Student: The target is a RanBD1 domain-containing protein from Agaricomycetes: MRVKKRQINPAYKVDTTTVVLTGEEDEETIHQVLGKLYVLLLPQNKWTERGTGQLRLNVRRFGGGGARLLMRKEAVLTVILDVTLFPGMKCFLAQDPRYIRFNAIEEGVTIHYSLRW

The starting antibody Fv is: VH: QVQLVQSGGEVKKPGASVKVSCKASGYTNDFAFYSWVRQAPGQGLEWMGWIYPLSGTTNYEQKFQGRVTMTTDTSTGTAYMELRSLTSDDTAVYYCARPGWESDDPHSDSLMDVWGQGTTVTVSS VL: DIQLTQSPDSLAVSLGERATINCKSSQSLYDSDNKINYLAWYQQKPGQPPKLLIYWASKRASGVPDRFSGSGSGTDFTLTISSLQAEDVAVYYCQQSYNGIYTFGGGTKVDIK

Predicted starting complex, target first:
């Protein structure tokens, strides 16, 4: 596809003061891995593929020491995971070490995720 | 390998309740669905419902809605099924089932791979 | 409310001969997003719990002999025993897990002729 991505060097010739914000500017990515994210649909008991992209473990540079898991879908960069780590969070490795499972609380509801890396 | 051991057989009167236990041993985790399936004498298999231990979410077959409660105790690795207001039509062998060690693929979480030995419940006056 | 209809109700087959069991679903069991048919086959011998033979229509469970195979998609499914053995005398059930409500077929009794 003949897309604008072939000209991905916008800063070298762009005379602009605009800063593109990702929402991660106050965070440090301490680990990153490419993976495929699944979410469990209940009560249908079906896993649905959410997308493939880089899973980032981000910590805040200042205050509290809060951390989150953030994941954007490849190419379109839509956020497909944004989960704050919390003390009750369960995380499991499957027998196949390429799979990890975890849960999050989102608006009072437990959401179940699986990641294949 | 996961193994499931169920509680012993019971004899009940009409109108009573029964609570059957299903203890998992071996490699286990909280993200496997536990199903309960019963079989009346000389009859086929009848699915009653499942529970997902990680969230406590349940889904019951419509004919059991209001009479069945499925729970888990994750600290002991035990699933429970309680059936209330028993009639003679509830005389059956009750099985629990869940995925085995082949559940690494998340799509396998709902498979009924490993079965308990069954619990005979007899309802008679 | 998915119904499964098995045929035949009973089947007598000579040792070493092919046994074929059919299961028809009132709705498609195929999920195009996951590319999975949510159909399984079980074997049950007297006094024993059911044993999973086939899952996702065609995948053989661990330890199940090669003579057992599953086929079909959507609404029509088949369990085949390519060369019936004496230990295969049992009742066979299909079961669906589409959309979180499970059902079993009525069962097919297989005997030696």
């Amino acid at each position: 596809m003949r897309v604008k991505k072939r000209q991905i060097n916008p800063a070298y010739k762009v005379d602009t003061t605009t800063v593109v914000l990702t929402g991660e500017e106050d965070e440090e990515t301490i680990h990153q891995v490419l993976g495929k994210l699944y979410v469990l649909l209940l009560p249908q008991n079906k896993w649905t593929e959410r997308g493939t992209g880089q899973l980032r473990l981000n910590v805040r540079r200042f205050g509290g020491g809060g951390a989150r898991l953030l994941m954007r879908k490849e190419a379109v960069l839509t956020v497909i995971l944004d989960v704050t780590l919390f003390p009750g969070m369960k995380c499991f490795l499957a027998q196949d070490p390429r799979y990890i499972r975890f849960n999050a609380i989102e608006e009072g509801v437990t959401i179940h995720y699986s990641l294949r890396w | 390998q996961v193994q499931l051991v169920q509680s012993g057989g019971e004899v009940k009167k009409p109108g009573a309740s029964v609570k059957v236990s299903c203890k998992a041993s071996g490699y286990t985790n909280d993200f496997a669905f536990y199903s309960w399936v019963r079989q009346a004498p000389g009859q086929g298999l009848e699915w009653m419902g499942w529970i997902y231990p990680l969230s406590g979410t349940t889904n019951y077959e419509q004919k059991f809605q209001g009479r069945v409660t499925m729970t888990t105790d994750t600290s002991t690795g035990t699933a429970y099924m309680e059936l209330r207001s028993l009639t003679s039509d509830d005389t059956a062998v009750y099985y629990c089932a869940r995925p085995g060690w082949e559940s690494d693929d998340p799509h396998s979480d709902s498979l009924m791979d490993v079965w308990g030995q069954g619990t005979t419940v007899t309802v008679s006056s | 409310d998915i119904q499964l209809t098995q045929s035949p109700d009973s089947l007598a087959v000579s040792l070493g001969e092919r046994a074929t069991i059919n299961c028809k679903s009132s709705q498609s069991l195929y999920d195009s997003d996951n590319k999975i048919n949510y159909l399984a086959w079980y074997q049950q011998k007297p006094g024993q719990p059911p044993k999973l033979l086939i899952y996702w229509a065609s995948k053989r469970a661990s330890g199940v002999p090669d003579r057992f195979s599953g086929s079909g998609s959507g609404t029509d499914f088949t369990l085949t025993i390519s060369s019936l053995q004496a230990e295969d005398v049992a009742v066979y059930y299909c079961q669906q897990s589409y959309n979180g409500i499970y059902t079993f077929g009525g069962g097919t009794k297989v005997d030696i002729k």

How does it sit?

Tutor: The structures and binding effects here are all computed, not measured. With each chain numbered sequentially, VH Phe31 rests on target Phe92 and Arg101, while VH Pro106 and His107 in CDR-H3 meet target Trp47. VH Asp30 and Asp109 form salt bridges with target Lys90 and Arg101, respectively. VL lines the target from Gln44 to Trp47.

Student: VH Thr57 touches target Leu42, VH Pro106 sits against target Trp47, Tyr99 and Ser114, and VL Tyr98 grazes target Lys46. Should I worry that VH Thr57Arg and Pro106Asn with VL Tyr98Ser might wreck binding?

Tutor: Binding is predicted to worsen, yes. The new residues keep those partners and add hydrogen bonds, but VH Tyr27 and Asp104 lose theirs to the target backbone. Removing proline may loosen CDR-H3, though its effect isn't isolated.

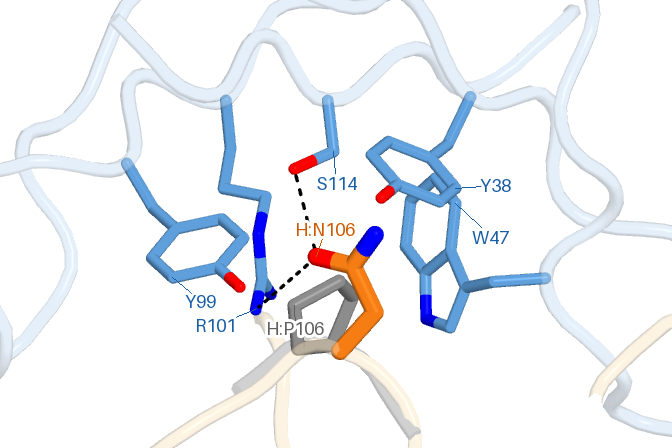
VH Pro106Asn, old side chain gray and new orange, with target Tyr38, Trp47, Tyr99 and Ser114 in blue. The close-ups each come from a single predicted structure, whose polar contacts are dashed; the text counts only contacts that most of the models share.

Student: VH Phe33 contacts target Leu40, Leu42 and Asn45, and VH Asp105 brushes target Tyr99 and Arg101. Up, down or flat for binding with Phe33Met plus Asp105His?

Tutor: Sharply down, by prediction. No reliable pose emerges, so contacts can't explain why.

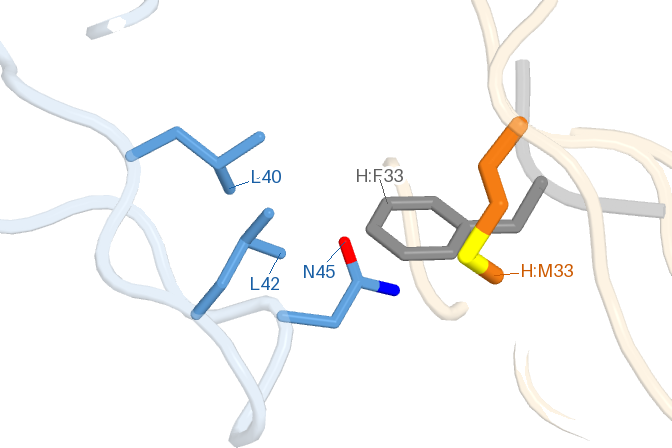
VH Phe33Met with target Leu40, Leu42 and Asn45.

Student: I'm considering ordering VH Thr57Arg, beside target Leu42, with VL Gly100Leu, where the glycine backbone hydrogen-bonds to target Gln44. Better or worse than the parent sequence?

Tutor: Far worse in predicted binding, with no dependable pose. Leucine may not suit a backbone shape that glycine allows, but the arginine could also be responsible.

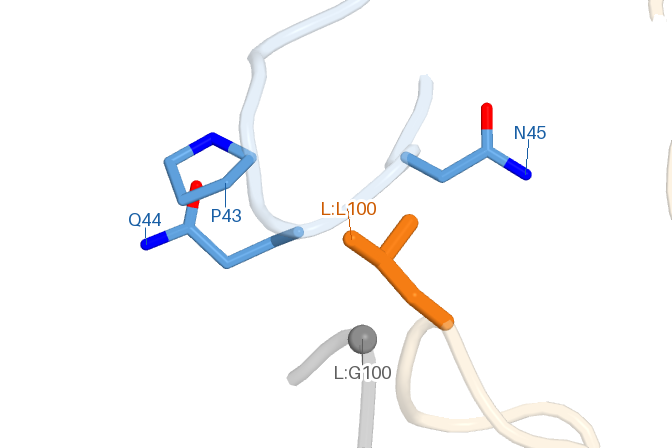
VL Gly100Leu with target Pro43, Gln44 and Asn45.

Student: VH Leu54 leans on target His112, and VH His107 on target Tyr38 and Trp47. With Leu54Glu and His107Phe, would binding suffer?

Tutor: No, it is expected to improve, and this mutant becomes the parent sequence. VH Glu54 hydrogen-bonds to target Asn103 and His112 and reaches Lys90, while VH Phe107 keeps both aromatic partners. Glutamate plausibly suits the polar patch and phenylalanine the aromatic one, though either could supply the gain.

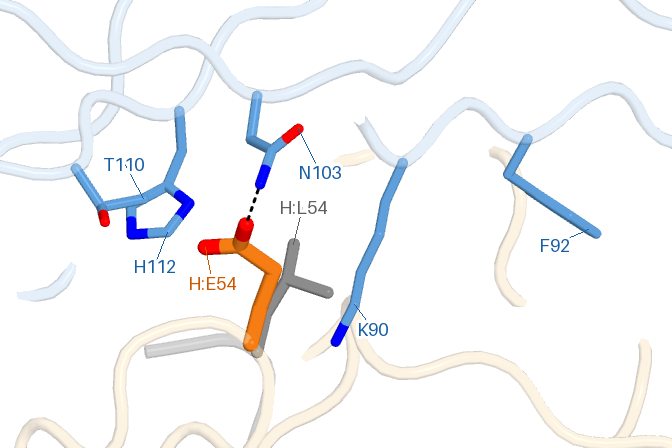
VH Leu54Glu with target Lys90, Asn103 and His112.

Student: VH Phe107 now lies against target Tyr38 and Trp47, VH Asp109 pairs with target Arg101, and VH Ser110 skims target Asn45. Is Phe107Ser with Asp109Ile and Ser110Thr enhancing, neutral or detrimental?

Tutor: Strongly detrimental, as modelled. VH Ile109 meets target Trp47 and VH Thr110 meets target Asn45, but the serine hardly reaches the tryptophan. Losing both ring packing and the salt bridge probably outweighs the new contacts.

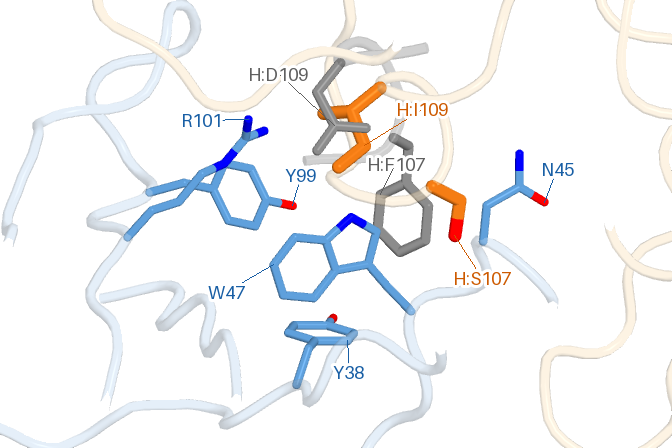
VH Asp109Ile and Phe107Ser with target Tyr38, Trp47 and Arg101.

Student: VH Tyr52 covers target Leu40 and His112, and VH Asp109 has its bridge to target Arg101. Should Tyr52Leu with Asp109Asn worry me?

Tutor: Yes, predicted binding weakens. VH Leu52 keeps only target His112, and the neutral asparagine makes only glancing contacts. Reduced packing and the missing charge are both likely costs.

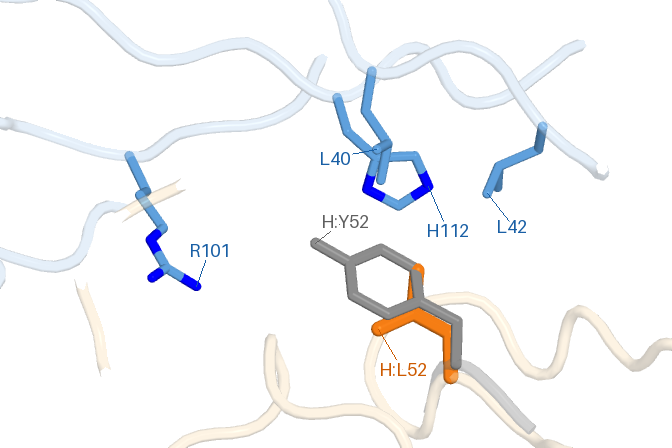
VH Tyr52Leu with target Leu40, Leu42 and His112.

Student: VH Phe31 nestles among target Lys90, Cys91, Phe92, Arg101 and Phe102. VL Asp31 grazes target Lys46, and VL Asn34 hydrogen-bonds to target Trp47's backbone. Up, down or flat for VH Phe31Ile with VL Asp31Gln and Asn34Tyr?

Tutor: Far down in computed binding, without a trustworthy pose. Disturbing both chains' footholds may be too much, but no single substitution can be blamed.

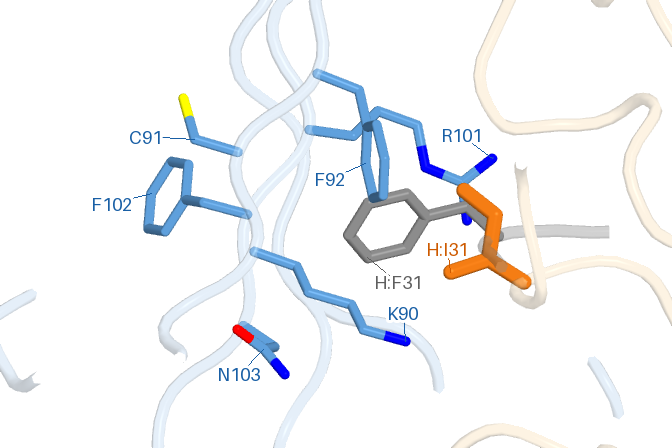
VH Phe31Ile with target Lys90, Phe92 and Arg101.

Student: VH Pro106 fits against target Trp47, Tyr99, Arg101 and Ser114, while VL Asn99 brushes target Pro43 and Gln44. If I order VH Pro106Leu with VL Asn99Leu, is binding better or worse?

Tutor: Worse, the predictions say. VL Leu99 settles on target Gln44, and VH Leu106 touches target Tyr38, Trp47 and Tyr99 but lacks proline's backbone hydrogen bond to the tryptophan. Both mutants replacing this proline fare worse, suggesting that its rigid ring helps shape the loop.

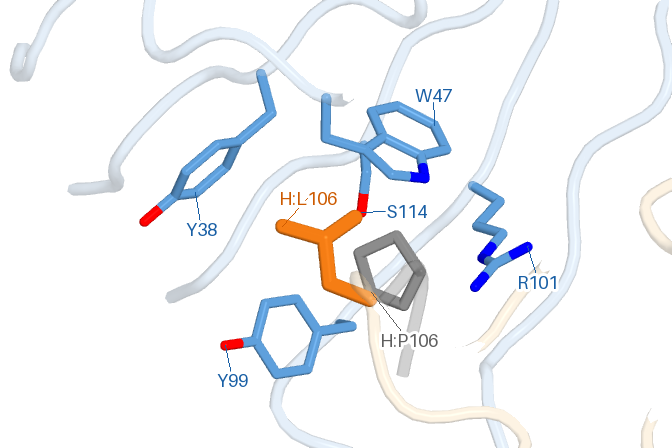
VH Pro106Leu with target Tyr38, Trp47 and Tyr99.

Student: VH Phe31 occupies its niche around target Phe92, and VH Phe33 touches target Leu42 and Asn45. Would binding suffer with Phe31Ile and Phe33Tyr?

Tutor: Yes, it is predicted to suffer. VH Ile31 retains only target Phe92 and Arg101, and VH Tyr33 scarcely reaches target Asn45. Isoleucine probably fills the niche less well than a broad ring, though the tyrosine may contribute.

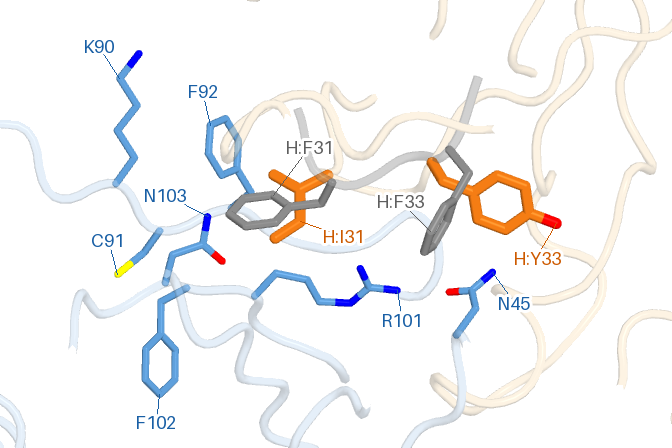
VH Phe31Ile and Phe33Tyr with target Asn45, Phe92 and Arg101.

Student: VH Tyr27 rests on target Phe92. How would you classify Tyr27Asp: enhancing, neutral or detrimental?

Tutor: Detrimental to computed affinity. Aspartate finds no lasting contact, and VH Phe31 loses target Lys90 and Phe102. The tyrosine ring seems both to cover a hydrophobic spot and to steady its loop.

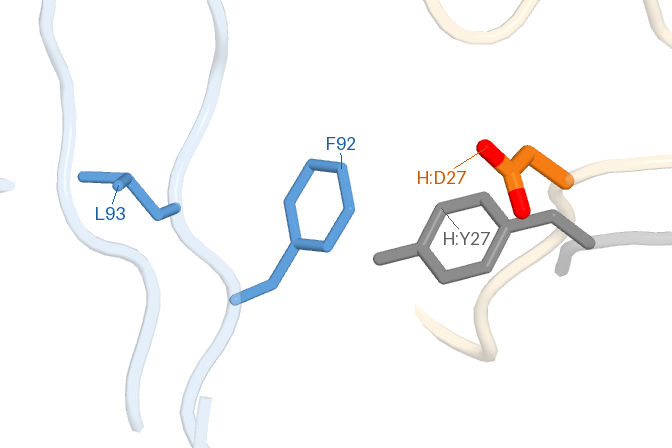
VH Tyr27Asp with target Phe92 and Leu93.

Student: In VH, Phe31 sits by target Phe92 and Arg101, Asn59 touches target Pro43, and Phe107 meets target Tyr38 and Trp47. Should I worry about Phe31Lys, Asn59Ser and Phe107Ile together?

Tutor: Yes, predicted binding falls steeply. The lysine keeps only target Phe92 and Arg101, the serine has no stable partner, and the isoleucine just grazes the two target rings. Lost aromatic packing is a likely cause, perhaps compounded by positive charge near target Arg101.

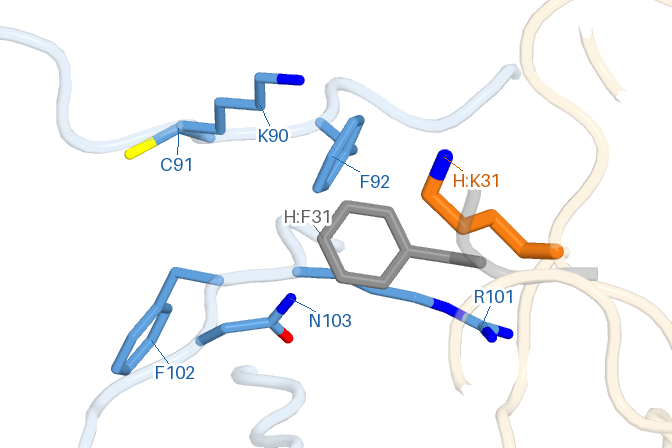
VH Phe31Lys with target Lys90, Phe92 and Arg101.

Student: Up, down or flat for VH Phe33Leu alone, replacing the ring on target Leu42 and Asn45?

Tutor: Up, by prediction, so it joins the parent sequence. Leucine only brushes target Asn45, but VH Trp50 gains that residue, VH Phe31 gains target Asn103, and VL Asp33 forms a salt bridge with target Lys46. Some contacts with target Pro43 and His112 disappear. A compact, branched side chain may let neighbours settle, though the contacts don't fully explain the gain.

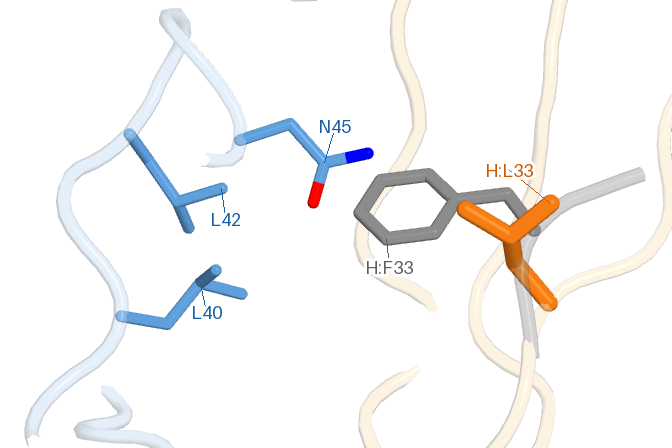
VH Phe33Leu with target Leu40, Leu42 and Asn45.

Student: VH Trp101 has no persistent target contact. Would ordering Trp101Gly get me a better or worse binder?

Tutor: Neither; predicted binding is about the same, and the parent sequence stays. Glycine makes no lasting contact either, so the large ring appears dispensable at the interface.

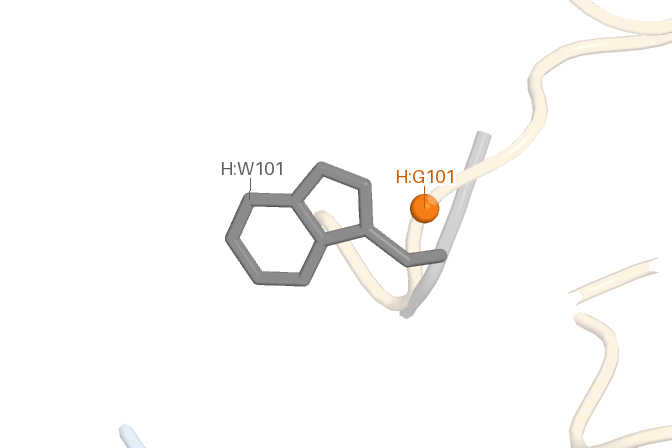
VH Trp101Gly, with no target residue near enough to draw.

Student: VH Asp104 contacts target Phe92, Ala94 and Tyr99 and forms a salt bridge with target Arg98. VH Pro99 and Ser110 now lack steady partners. Would binding suffer with Pro99Ala, Asp104His and Ser110Asn?

Tutor: No, modelled binding improves, and all three are kept. VH His104 makes backbone hydrogen bonds with target Gln95 and Asp96, plus another bond to that glutamine. VH Ala99 stays out of contact, VH Asn110 skims target Asn45, and VL Gly100 loses its bond to target Gln44. CDR-H3 may fit the target loop better, but the credit can't be divided.

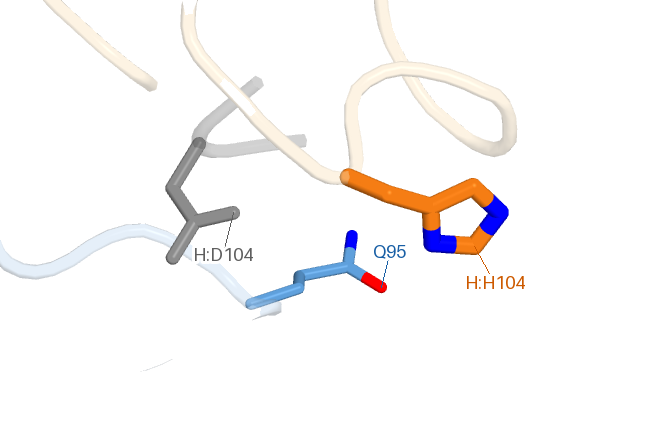
VH Asp104His with target Gln95, the old binder laid onto the new pose.

Student: Which design comes out best overall?

Tutor: The one carrying VH Phe33Leu, Leu54Glu, Pro99Ala, Asp104His, His107Phe and Ser110Asn, with a confidently modelled interface and far better predicted binding than the start: VH: QVQLVQSGGEVKKPGASVKVSCKASGYTNDFALYSWVRQAPGQGLEWMGWIYPESGTTNYEQKFQGRVTMTTDTSTGTAYMELRSLTSDDTAVYYCARAGWESHDPFSDNLMDVWGQGTTVTVSS VL: DIQLTQSPDSLAVSLGERATINCKSSQSLYDSDNKINYLAWYQQKPGQPPKLLIYWASKRASGVPDRFSGSGSGTDFTLTISSLQAEDVAVYYCQQSYNGIYTFGGGTKVDIK

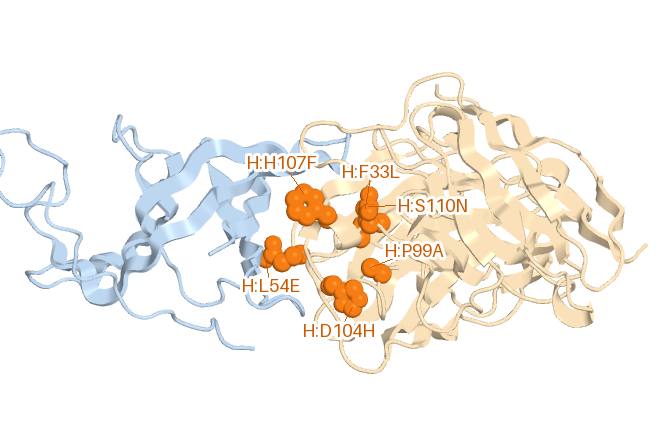
The final complex, target pale blue and binder pale orange, with changed side chains as orange spheres.

Student: So what does this target want from a binder?

Tutor: The predictions favor aromatic rings at VH 27 and 31 around target Phe92, and VH Pro106 and Phe107 against target Trp47 and its aromatic neighbours. Around them, they favor acids facing positive charges: VH Asp30 at target Lys90, VH Asp109 at target Arg101, and VL Asp31 and Asp33 at target Lys46. They also favor leucine at VH 33 and, alongside their companion substitutions, hydrogen bonding from VH Glu54 and His104.

They argue against stripping the rings from VH 27, 31, 52 or 107, neutralizing VH Asp109, or replacing VH Pro106 or VL Gly100. Of those warnings, only the one for VH 27 rests on a lone substitution.